Designing a nanobody against a flagellar basal body protein

How can a nanobody cover exposed leucines, isoleucines and methionines on helices while also satisfying the polar groups of neighbouring loops? That is the problem posed by this site on a flagellar basal body protein from Lactobacillales. Nothing here is measured: the structures and outcomes all come from computational prediction.

Target sequence: MNHLLNISRSGINGLQKKLNATSHNIANVNTVGYKEQTMQFKELLHNPILNSQAPIDAAAQSSIYRGVEAELEQIHFEQGAFVSTGNEWDVALAGQGFFGLRDENNQLTLTRNGNFGLDETGRVVNSQGQAVDMARYLPENAWPKGTVGIDQLGNVSITTADRRQTLVGKINVYQPENLNQLEASGNGQFQLIEGGQAQLVNEGFTVRQGSLEQSNVNIAQSMTDLMVTQRAYSLNTRVLQSTDELLSITNRMTD

Starting nanobody: QVQLQESGGGLVQAGGSLRLSCTASGRISSNAQYGWFRQAPGKEREFVATVLRSIPRTDYADSVKGRFTISRDNAKNTVYLQMNSLKPEDTAVYYCAALNLRVGVSNTSSVYWGQGTQVTVSS

In silico complex, binder last:
């Protein structure tokens, strides 16, 4: 009895987590570089209760009793669409890889959000003031004033009024050893899990100046997920109702 | 508590047009997503069209692209489905849905469904 109740409660909790993940994706549909997150209900969907034998001894239907939660959060790293902004510090990545951000402890955060700019001291930062990870061939205080050019490899040059080009740095692009080593840290950013590593790369991507990568959230898929969630919820509700009936009968018999 | 009420269903000849409305009562989050679904007899409910409340971003099932148009009027808390060039295979009960991102008391997201409106397309 308690085993069936725990399985059904875990299934309902997993469905709620899936709904919350869908809502989080919709809230971030306009977040630059955001990557869609989903929850899996594989155990609930392997053996639909409508096709199972019920009432069931625990030993006879162990697959139903095991399908109780979303097994893992999954981040979908598919390329989002580009939007042209015309801003010289806006960049997008075509292909693989991530931009790096550094905090005051020099810890690396990864992102596909290339909405960059200069802060008051001339450092290259994102919209939240986090420093963009880049190789600097000149200190920022030595950069000439002029038009910023960013090439397809992320090399940053400044063209002065006399048309001289000075290479001042390179925006670093990172590739994790394994994408499942990334966890979302908010605002379209990712951190490596403990023991995860990311390598600097010079291939597998193209940097596009003057563009930003949009969210890859699929709003049609969000509505399809509602149907899957509703169907799975109805199946779990029937299991809870059947268990309540059995508990009621048992209580009357033990009078 | 959000309640959705569809209207505008009915009988129409193939090639005709019909406009469905769905009015939401109750508190709707600015980040809500509206949708239309349909269910033909003996078939599973299927996605038709969706629109975001916050911005006029839409998407459609392939079977209705170019024929159906979803829109919304946030001042009236109403979503519309304009159905043109209707075919007999469009015959179904049409359901309105809202994914409402709740902030505040429960701080949970909720899905609300209407009761449905019948659309019948005769050949």
């Amino acid at each position: 009895m308690n085993h069936l109740l725990n399985i059904s409660r875990s299934g309902i909790n997993g469905l709620q987590k899936k709904l919350n993940a869908t809502s989080h994706n919709i809230a971030n549909v306009n977040t630059v570089g955001y990557k869609e997150q989903t929850m899996q209900f594989k155990e609930l969907l392997h053996n639909p209760i409508l096709n199972s034998q019920a009432p069931i001894d625990a030993a006879a239907q162990s697959s139903i009793y095991r399908g109780v939660e979303a097994e893992l959060e999954q981040i979908h790293f598919e390329q989002g669409a580009f939007v042209s902004t015309g801003n010289e510090w806006d960049v997008a990545l075509a292909g693989q890889g991530f931009f790096g951000l550094r905090d005051e402890n020099n810890q690396l955060t990864l992102t596909r959000n290339g909405n960059f700019g200069l802060d008051e001291t001339g450092r290259v930062v994102n919209s939240q003031g986090q420093a963009v990870d880049m190789a600097r061939y000149l200190p920022e205080n030595a950069w000439p004033k002029g038009t910023v050019g960013i090439d397809q490899l992320g090399n940053v040059s400044i063209t002065t009024a006399d048309r001289r080009q000075t290479l001042v740095g390179k925006i670093n692009v990172y590739q994790p050893e394994n994408l499942n080593q990334l966890e979302a840290s908010g605002n379209g950013q990712f951190q490596l899990i403990e023991g995860g590593q990311a390598q600097l790369v010079n291939e597998g991507f193209t940097v596009r100046q003057g563009s930003l990568e949009q969210s890859n959230v699929n709003i049609a898929q969000s509505m399809t997920d509602l149907m899957v969630t509703q169907r799975a919820y109805s199946l779990n509700t029937r299991v809870l109702q059947s268990t309540d009936e059995l508990l009621s009968i048992t209580n009357r018999m033990t009078d | 508590q959000v309640q959705l009420q569809e209207s505008g269903g009915g009988l129409v000849q193939a090639g005709g047009s019909l406009r469905l409305s769905c009015t939401a009562s109750g508190r709707i989050s600015s980040n809500a997503q509206y949708g239309w679904f349909r269910q033909a007899p003996g078939k599973e409910r299927e996605f038709v069209a969706t629109v975001l409340r916050s911005i006029p971003r839409t998407d459609y099932a392939d079977s209705v692209k170019g024929r159906f148009t979803i829109s919304r009027d946030n001042a009236k808390n109403t979503v519309y489905l304009q159905m043109n060039s209707l075919k007999p295979e469009d015959t179904a009960v049409y359901y309105c849905a809202a994914l409402n991102l709740r902030v505040g008391v429960s701080n949970t997201s909720s899905v609300y469904w209407g009761q449905g409106t019948q659309v019948t397309v005769s050949s």

Residues are numbered sequentially along each chain, without an antibody numbering scheme. Each round makes one substitution in the baseline, the best nanobody so far.

Round 1. Problem: Leu52, in CDR2, packs against the target's Val29 and Ile219. What does Leu52Val do? Solution: It ranks far worse, with no reliable binding pose. Valine is shorter and branches next to the backbone, so it may fail to reach both partners.

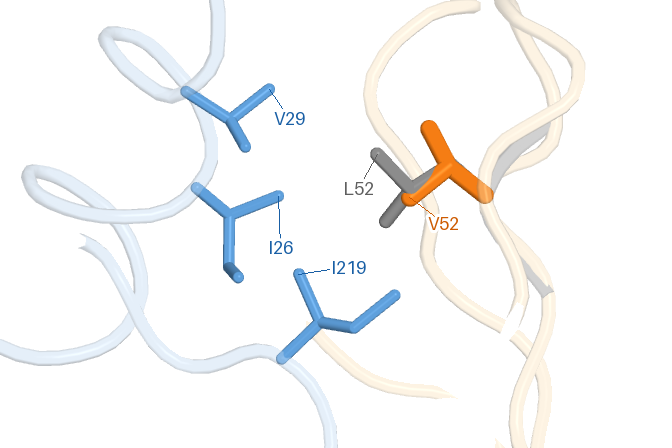
Leu52Val overlaid on the earlier pose near target Ile26, Val29 and Ile219, with the old side chain gray, the new one orange and target residues blue. These views use one predicted model apiece and draw its polar contacts as dashes; a bond that most other predictions lack is treated as absent in the text.

Round 2. Problem: Arg57, in CDR2, lies against target Val29 and Ile219 and hydrogen-bonds to the backbone of Val217. How does Arg57Pro fare? Solution: The substitution is predicted to be severely damaging, and the placement becomes uncertain. Proline cannot donate that hydrogen bond and may also distort the loop.

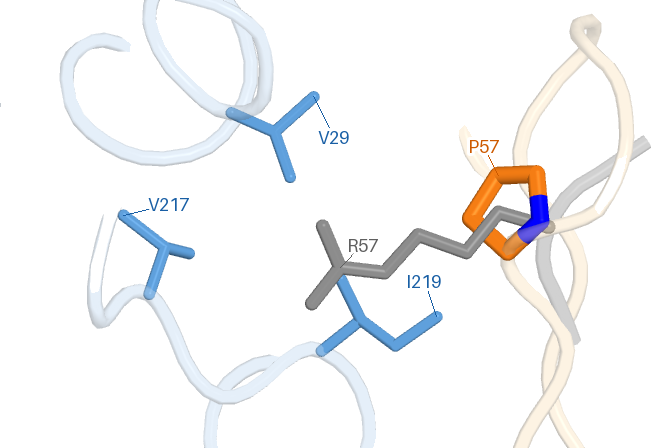
Arg57Pro overlaid on the earlier pose near target Val29, Val217 and Ile219.

Round 3. Problem: What happens when Leu52Met puts a flexible chain in place of the leucine touching target Val29 and Ile219? Solution: Predicted affinity decreases sharply, and no dependable pose emerges. Taken with valine, this suggests that hydrophobicity is not enough and leucine's shape matters.

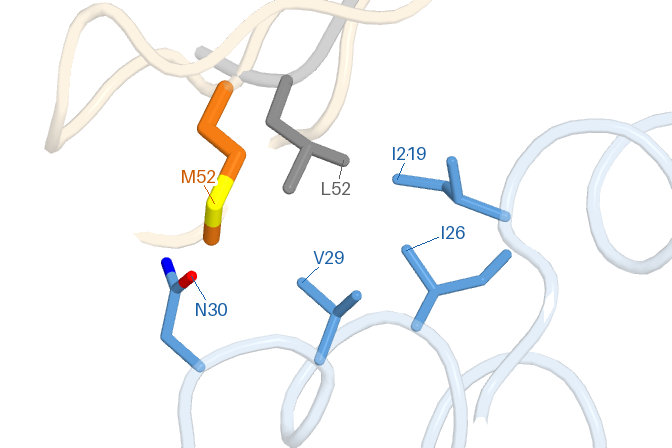
Leu52Met with target Ile26, Val29, Asn30 and Ile219.

Round 4. Problem: Ile55, in CDR2, only grazes target Asn30. What is the effect of Ile55His? Solution: The variant ranks much lower and has no convincing pose. So faint a contact does not explain the loss.

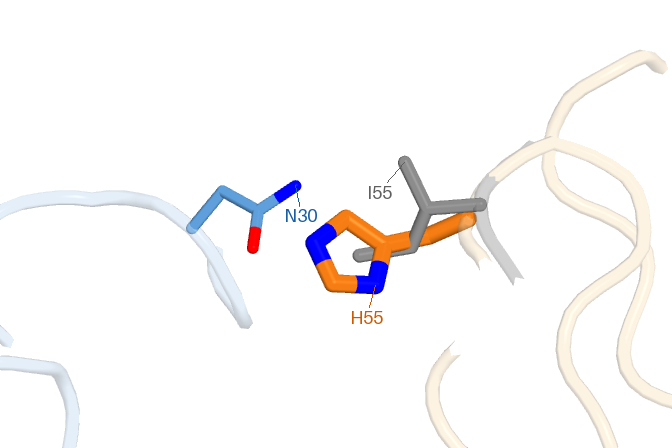
Ile55His overlaid on the earlier pose near target Asn30.

Round 5. Problem: Gly35, in CDR1, makes marginal contact with target Met223. What follows from Gly35Tyr? Solution: It is predicted to be highly damaging, leaving the complex ill-defined. A large ring where there was no side chain probably crowds the methionine or the nanobody's own residues.

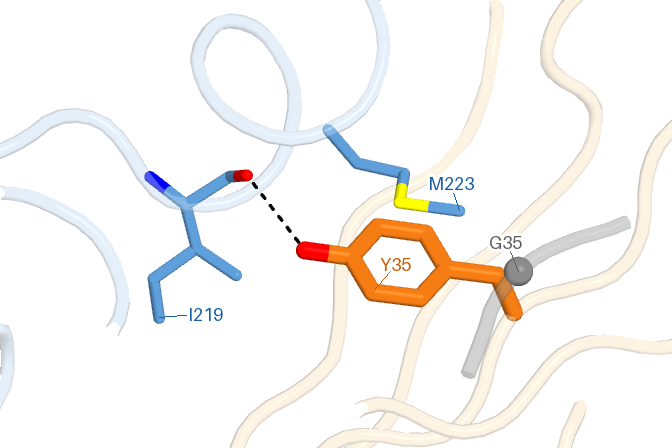
Gly35Tyr with target Ile219 and Met223.

Round 6. Problem: Gln33, in CDR1, touches target Ile26 and Met223 and hydrogen-bonds to the backbone of Ile219. How does Gln33Phe compare? Solution: It ranks far lower, without a trustworthy pose. Phenylalanine cannot make the amide's hydrogen bond and may be too bulky here.

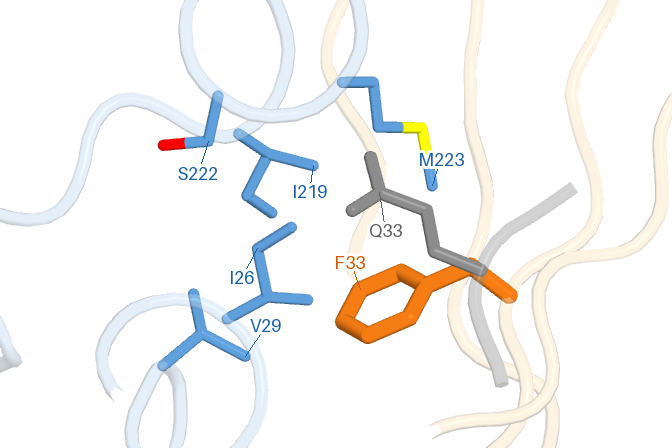
Gln33Phe with target Ile26, Val29, Ile219, Ser222 and Met223.

Round 7. Problem: Ser110, in CDR3, has no lasting contact with the target. What does Ser110Lys do? Solution: It is predicted to be tolerated, ranking about level, and the baseline stays. Lysine finds no steady partner either, probably remaining in solvent, although the nanobody's Leu101 picks up target Ile26.

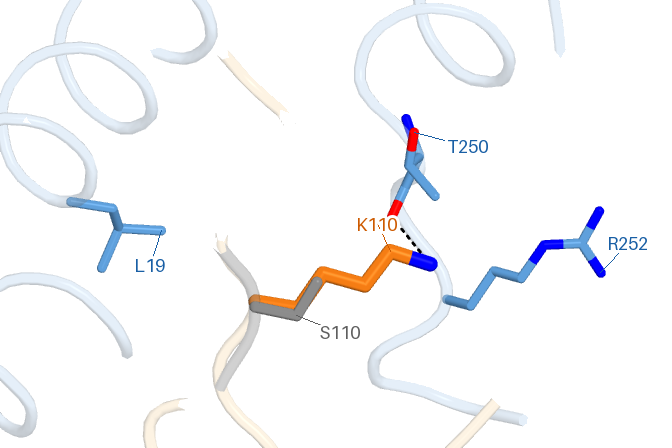
Ser110Lys with target Leu19, Thr250 and Arg252.

Round 8. Problem: Asn107, in CDR3, has no consistent partner on the target. How does Asn107Leu fare? Solution: It ranks better and becomes the baseline. Leucine packs against target Leu19, Thr22, Ser23 and Leu226, and the gain likely comes from burying this largely nonpolar patch between helices. In CDR2, Ser54 and Ile55 now engage target Asn30, and Arg57 bonds to the backbone of Val29. The nanobody's Gln33 loses target Ile26, while its Phe47 and Thr50 lose Met223.

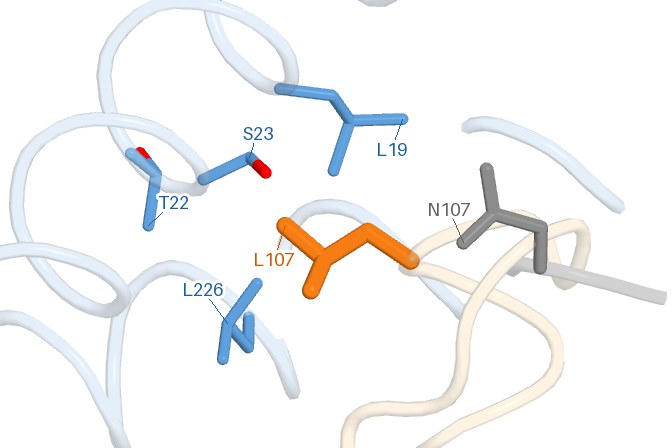
Asn107Leu, with the old binder overlaid on the new pose, near target Leu19, Thr22, Ser23 and Leu226.

Round 9. Problem: Leu107 sits against target Leu19, Thr22, Ser23 and Leu226. What is the result of Leu107Phe? Solution: Predicted affinity decreases, so leucine stays. The ring keeps Leu19 but trades the others for Thr229, Gln230 and Tyr233, suggesting that it fits leucine's niche poorly. The nanobody's Phe47 regains target Met223, but Arg57 loses hydrogen bonds to Val29 and Ser215.

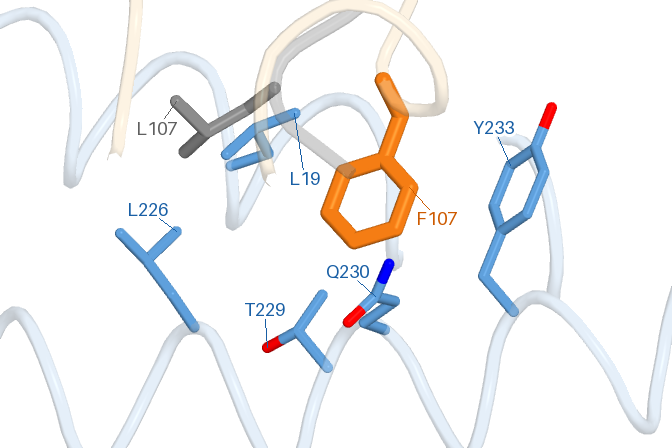
Leu107Phe, with the old binder overlaid on the new pose, near target Leu19, Leu226, Thr229, Gln230 and Tyr233.

Round 10. Problem: On that same patch around target Leu19 and Leu226, how does Leu107Ile compare? Solution: The ranking is essentially unchanged, and leucine is retained. Isoleucine keeps target Leu19, Ser23 and Leu226 but misses Thr22, and the nanobody's Ile55 slips off Asn30. Either branched chain of this size seems to fit.

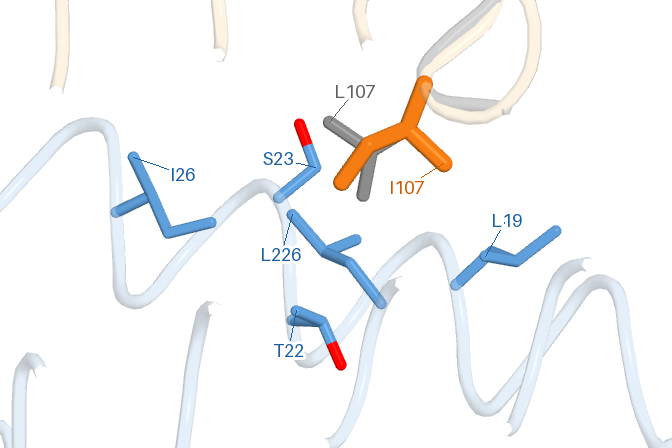
Leu107Ile with target Leu19, Thr22, Ser23, Ile26 and Leu226.

Round 11. Problem: Arg57 now hydrogen-bonds to the backbones of target Val29, Ser215 and Val217 and to the Ser215 side chain, while resting on Ile219. What does Arg57Ala do? Solution: It ranks far worse, and no pose is predicted with confidence. A methyl group supplies none of these bonds, which probably anchor CDR2.

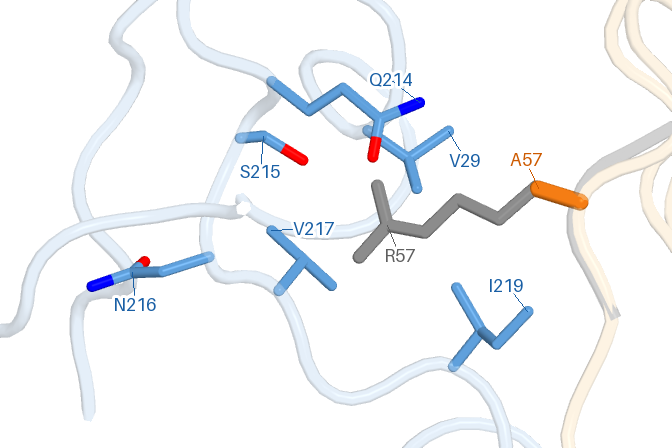
Arg57Ala overlaid on the earlier pose near target Val29, Ser215, Val217 and Ile219.

Round 12. Problem: What happens when Arg57Leu puts a larger hydrophobe where arginine binds the target's loops and touches Ile219? Solution: Predicted affinity decreases steeply, with no credible pose. Leucine could imitate arginine's hydrocarbon stem, so the missing guanidinium group is the likely cause.

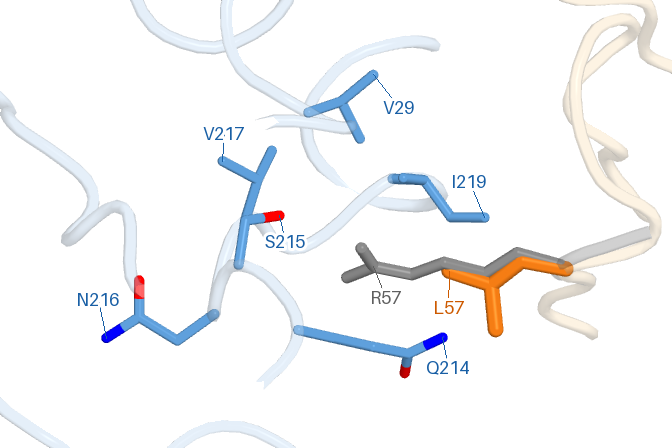
Arg57Leu overlaid on the earlier pose near target Val29, Ser215, Val217 and Ile219.

Round 13. Problem: Val111, in CDR3, now only brushes target Leu226 and Gln230. What is the effect of Val111Phe? Solution: It is predicted to be advantageous and is carried forward with Leu107. Phenylalanine packs against target Met223, Leu226, Met227 and Gln230, and its backbone hydrogen-bonds to Gln230. The ring probably covers helix surface that valine leaves open. The nanobody's Phe47 recovers target Met223, while Ile55 loses Asn30.

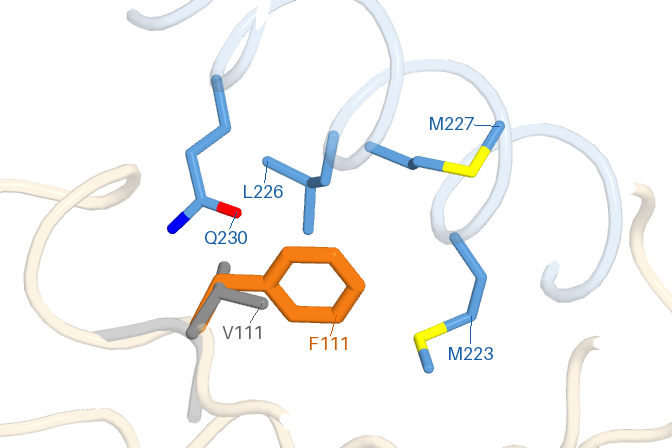
Val111Phe with target Met223, Leu226, Met227 and Gln230.

Round 14. Problem: Arg57 still bonds to target Val29, Ser215 and Val217 and touches Ile219. How does Arg57Pro fare in this baseline? Solution: Again it ranks much lower and yields no reliable pose. The improved CDR3 apparently cannot compensate for arginine's lost hydrogen bonds.

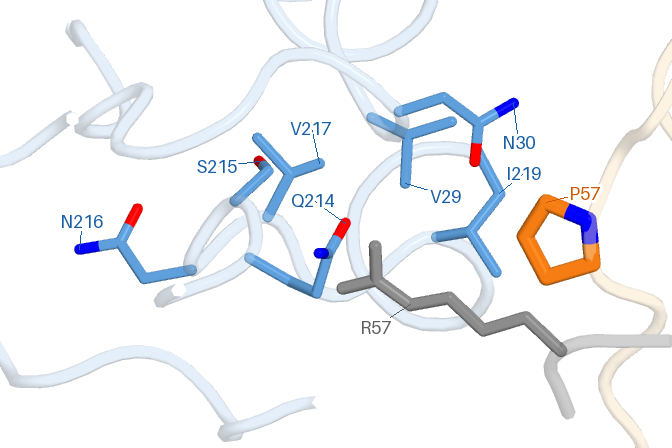
Arg57Pro with target Val29, Asn30, Gln214, Ser215, Asn216, Val217 and Ile219.

Round 15. Problem: Phe111 covers target Met223, Leu226, Met227 and Gln230. What follows from Phe111Trp? Solution: The substitution is predicted to be severely damaging, and the docking becomes uncertain. The double ring may exceed the available space.

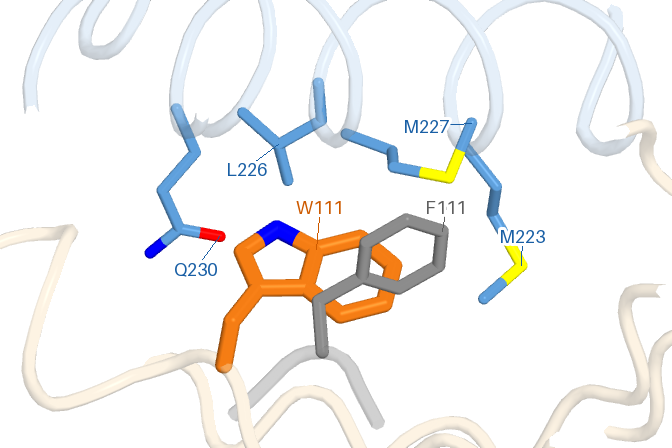
Phe111Trp with target Met223, Leu226, Met227 and Gln230.

Round 16. Problem: Leu99, in CDR3, contacts target Ile26 and Leu226. What does Leu99Ala do? Solution: It is predicted to be tolerated, with no clear gain, so the baseline stands. Alanine just skims target Met223 and Leu226, and the pose shifts. The nanobody's Thr50, Leu52 and Arg57 gain packing on target Met223, Ile26 and Val29, respectively, while its Phe37, Arg45 and Ser54 lose Thr224, Met227 and Asn30. These changes may offset one another.

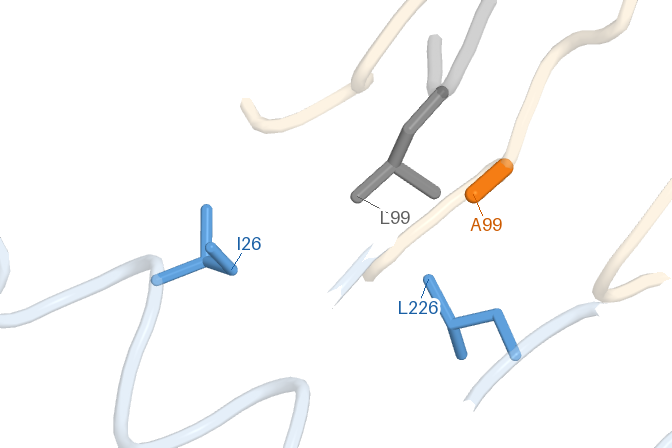
Leu99Ala with target Ile26 and Leu226.

Round 17. Problem: Where Phe111 meets target Met223, Leu226, Met227 and Gln230, how does Phe111Ala compare? Solution: It ranks lower and is not kept. Alanine reaches only Met227 and Gln230. The nanobody's Leu99 gains target Met227, but its Arg45, Phe47 and Leu107 lose Met227, Met223 and Ser23, respectively. Alanine and valine seem too small for this space, and tryptophan too large.

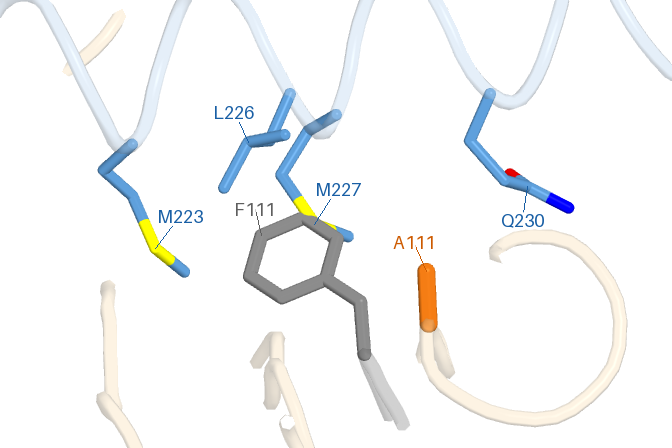
Phe111Ala with target Met223, Leu226, Met227 and Gln230.

The best design is Asn107Leu+Val111Phe. It ranks far higher than the starting nanobody, and its predicted interface is moderately confident.

Final nanobody: QVQLQESGGGLVQAGGSLRLSCTASGRISSNAQYGWFRQAPGKEREFVATVLRSIPRTDYADSVKGRFTISRDNAKNTVYLQMNSLKPEDTAVYYCAALNLRVGVSLTSSFYWGQGTQVTVSS

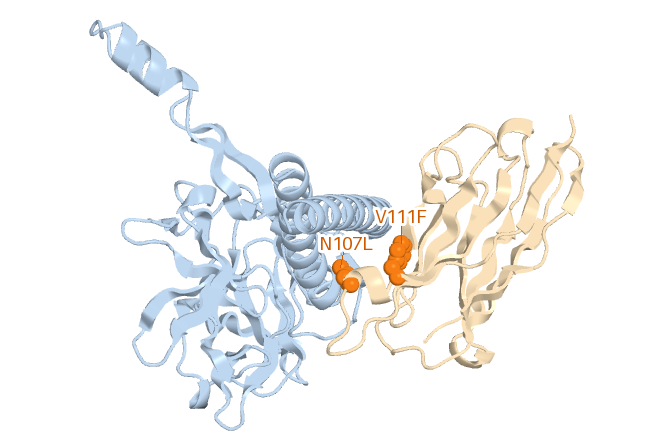
The final complex, with the target pale blue, the binder pale orange and the side chains that differ from the start as orange spheres.

What does this target want from a binder? On its helices, the predictions favor nonpolar side chains of well-matched size: leucine or isoleucine at nanobody position 107, against target Leu19 and Leu226, and phenylalanine at 111, against Met223, Leu226 and Met227. The framework's Phe37, Arg45, Phe47 and Trp113 add contacts along that second helix, though none is tested by substitution.

Toward the target's loops, the predictions favor keeping the nanobody's Arg57 for its hydrogen bonds to Val29, Ser215 and Val217, Leu52 for packing on Val29 and Ile219, and Gln33 for its bond to the Ile219 backbone. Positions 99 and 110 appear more forgiving.

The predictions argue against replacing Arg57 or Gln33 with nonpolar residues, putting valine or methionine at 52 or histidine at 55, and shrinking 111. They also disfavor excess bulk: tyrosine at 35, phenylalanine at 107 and tryptophan at 111.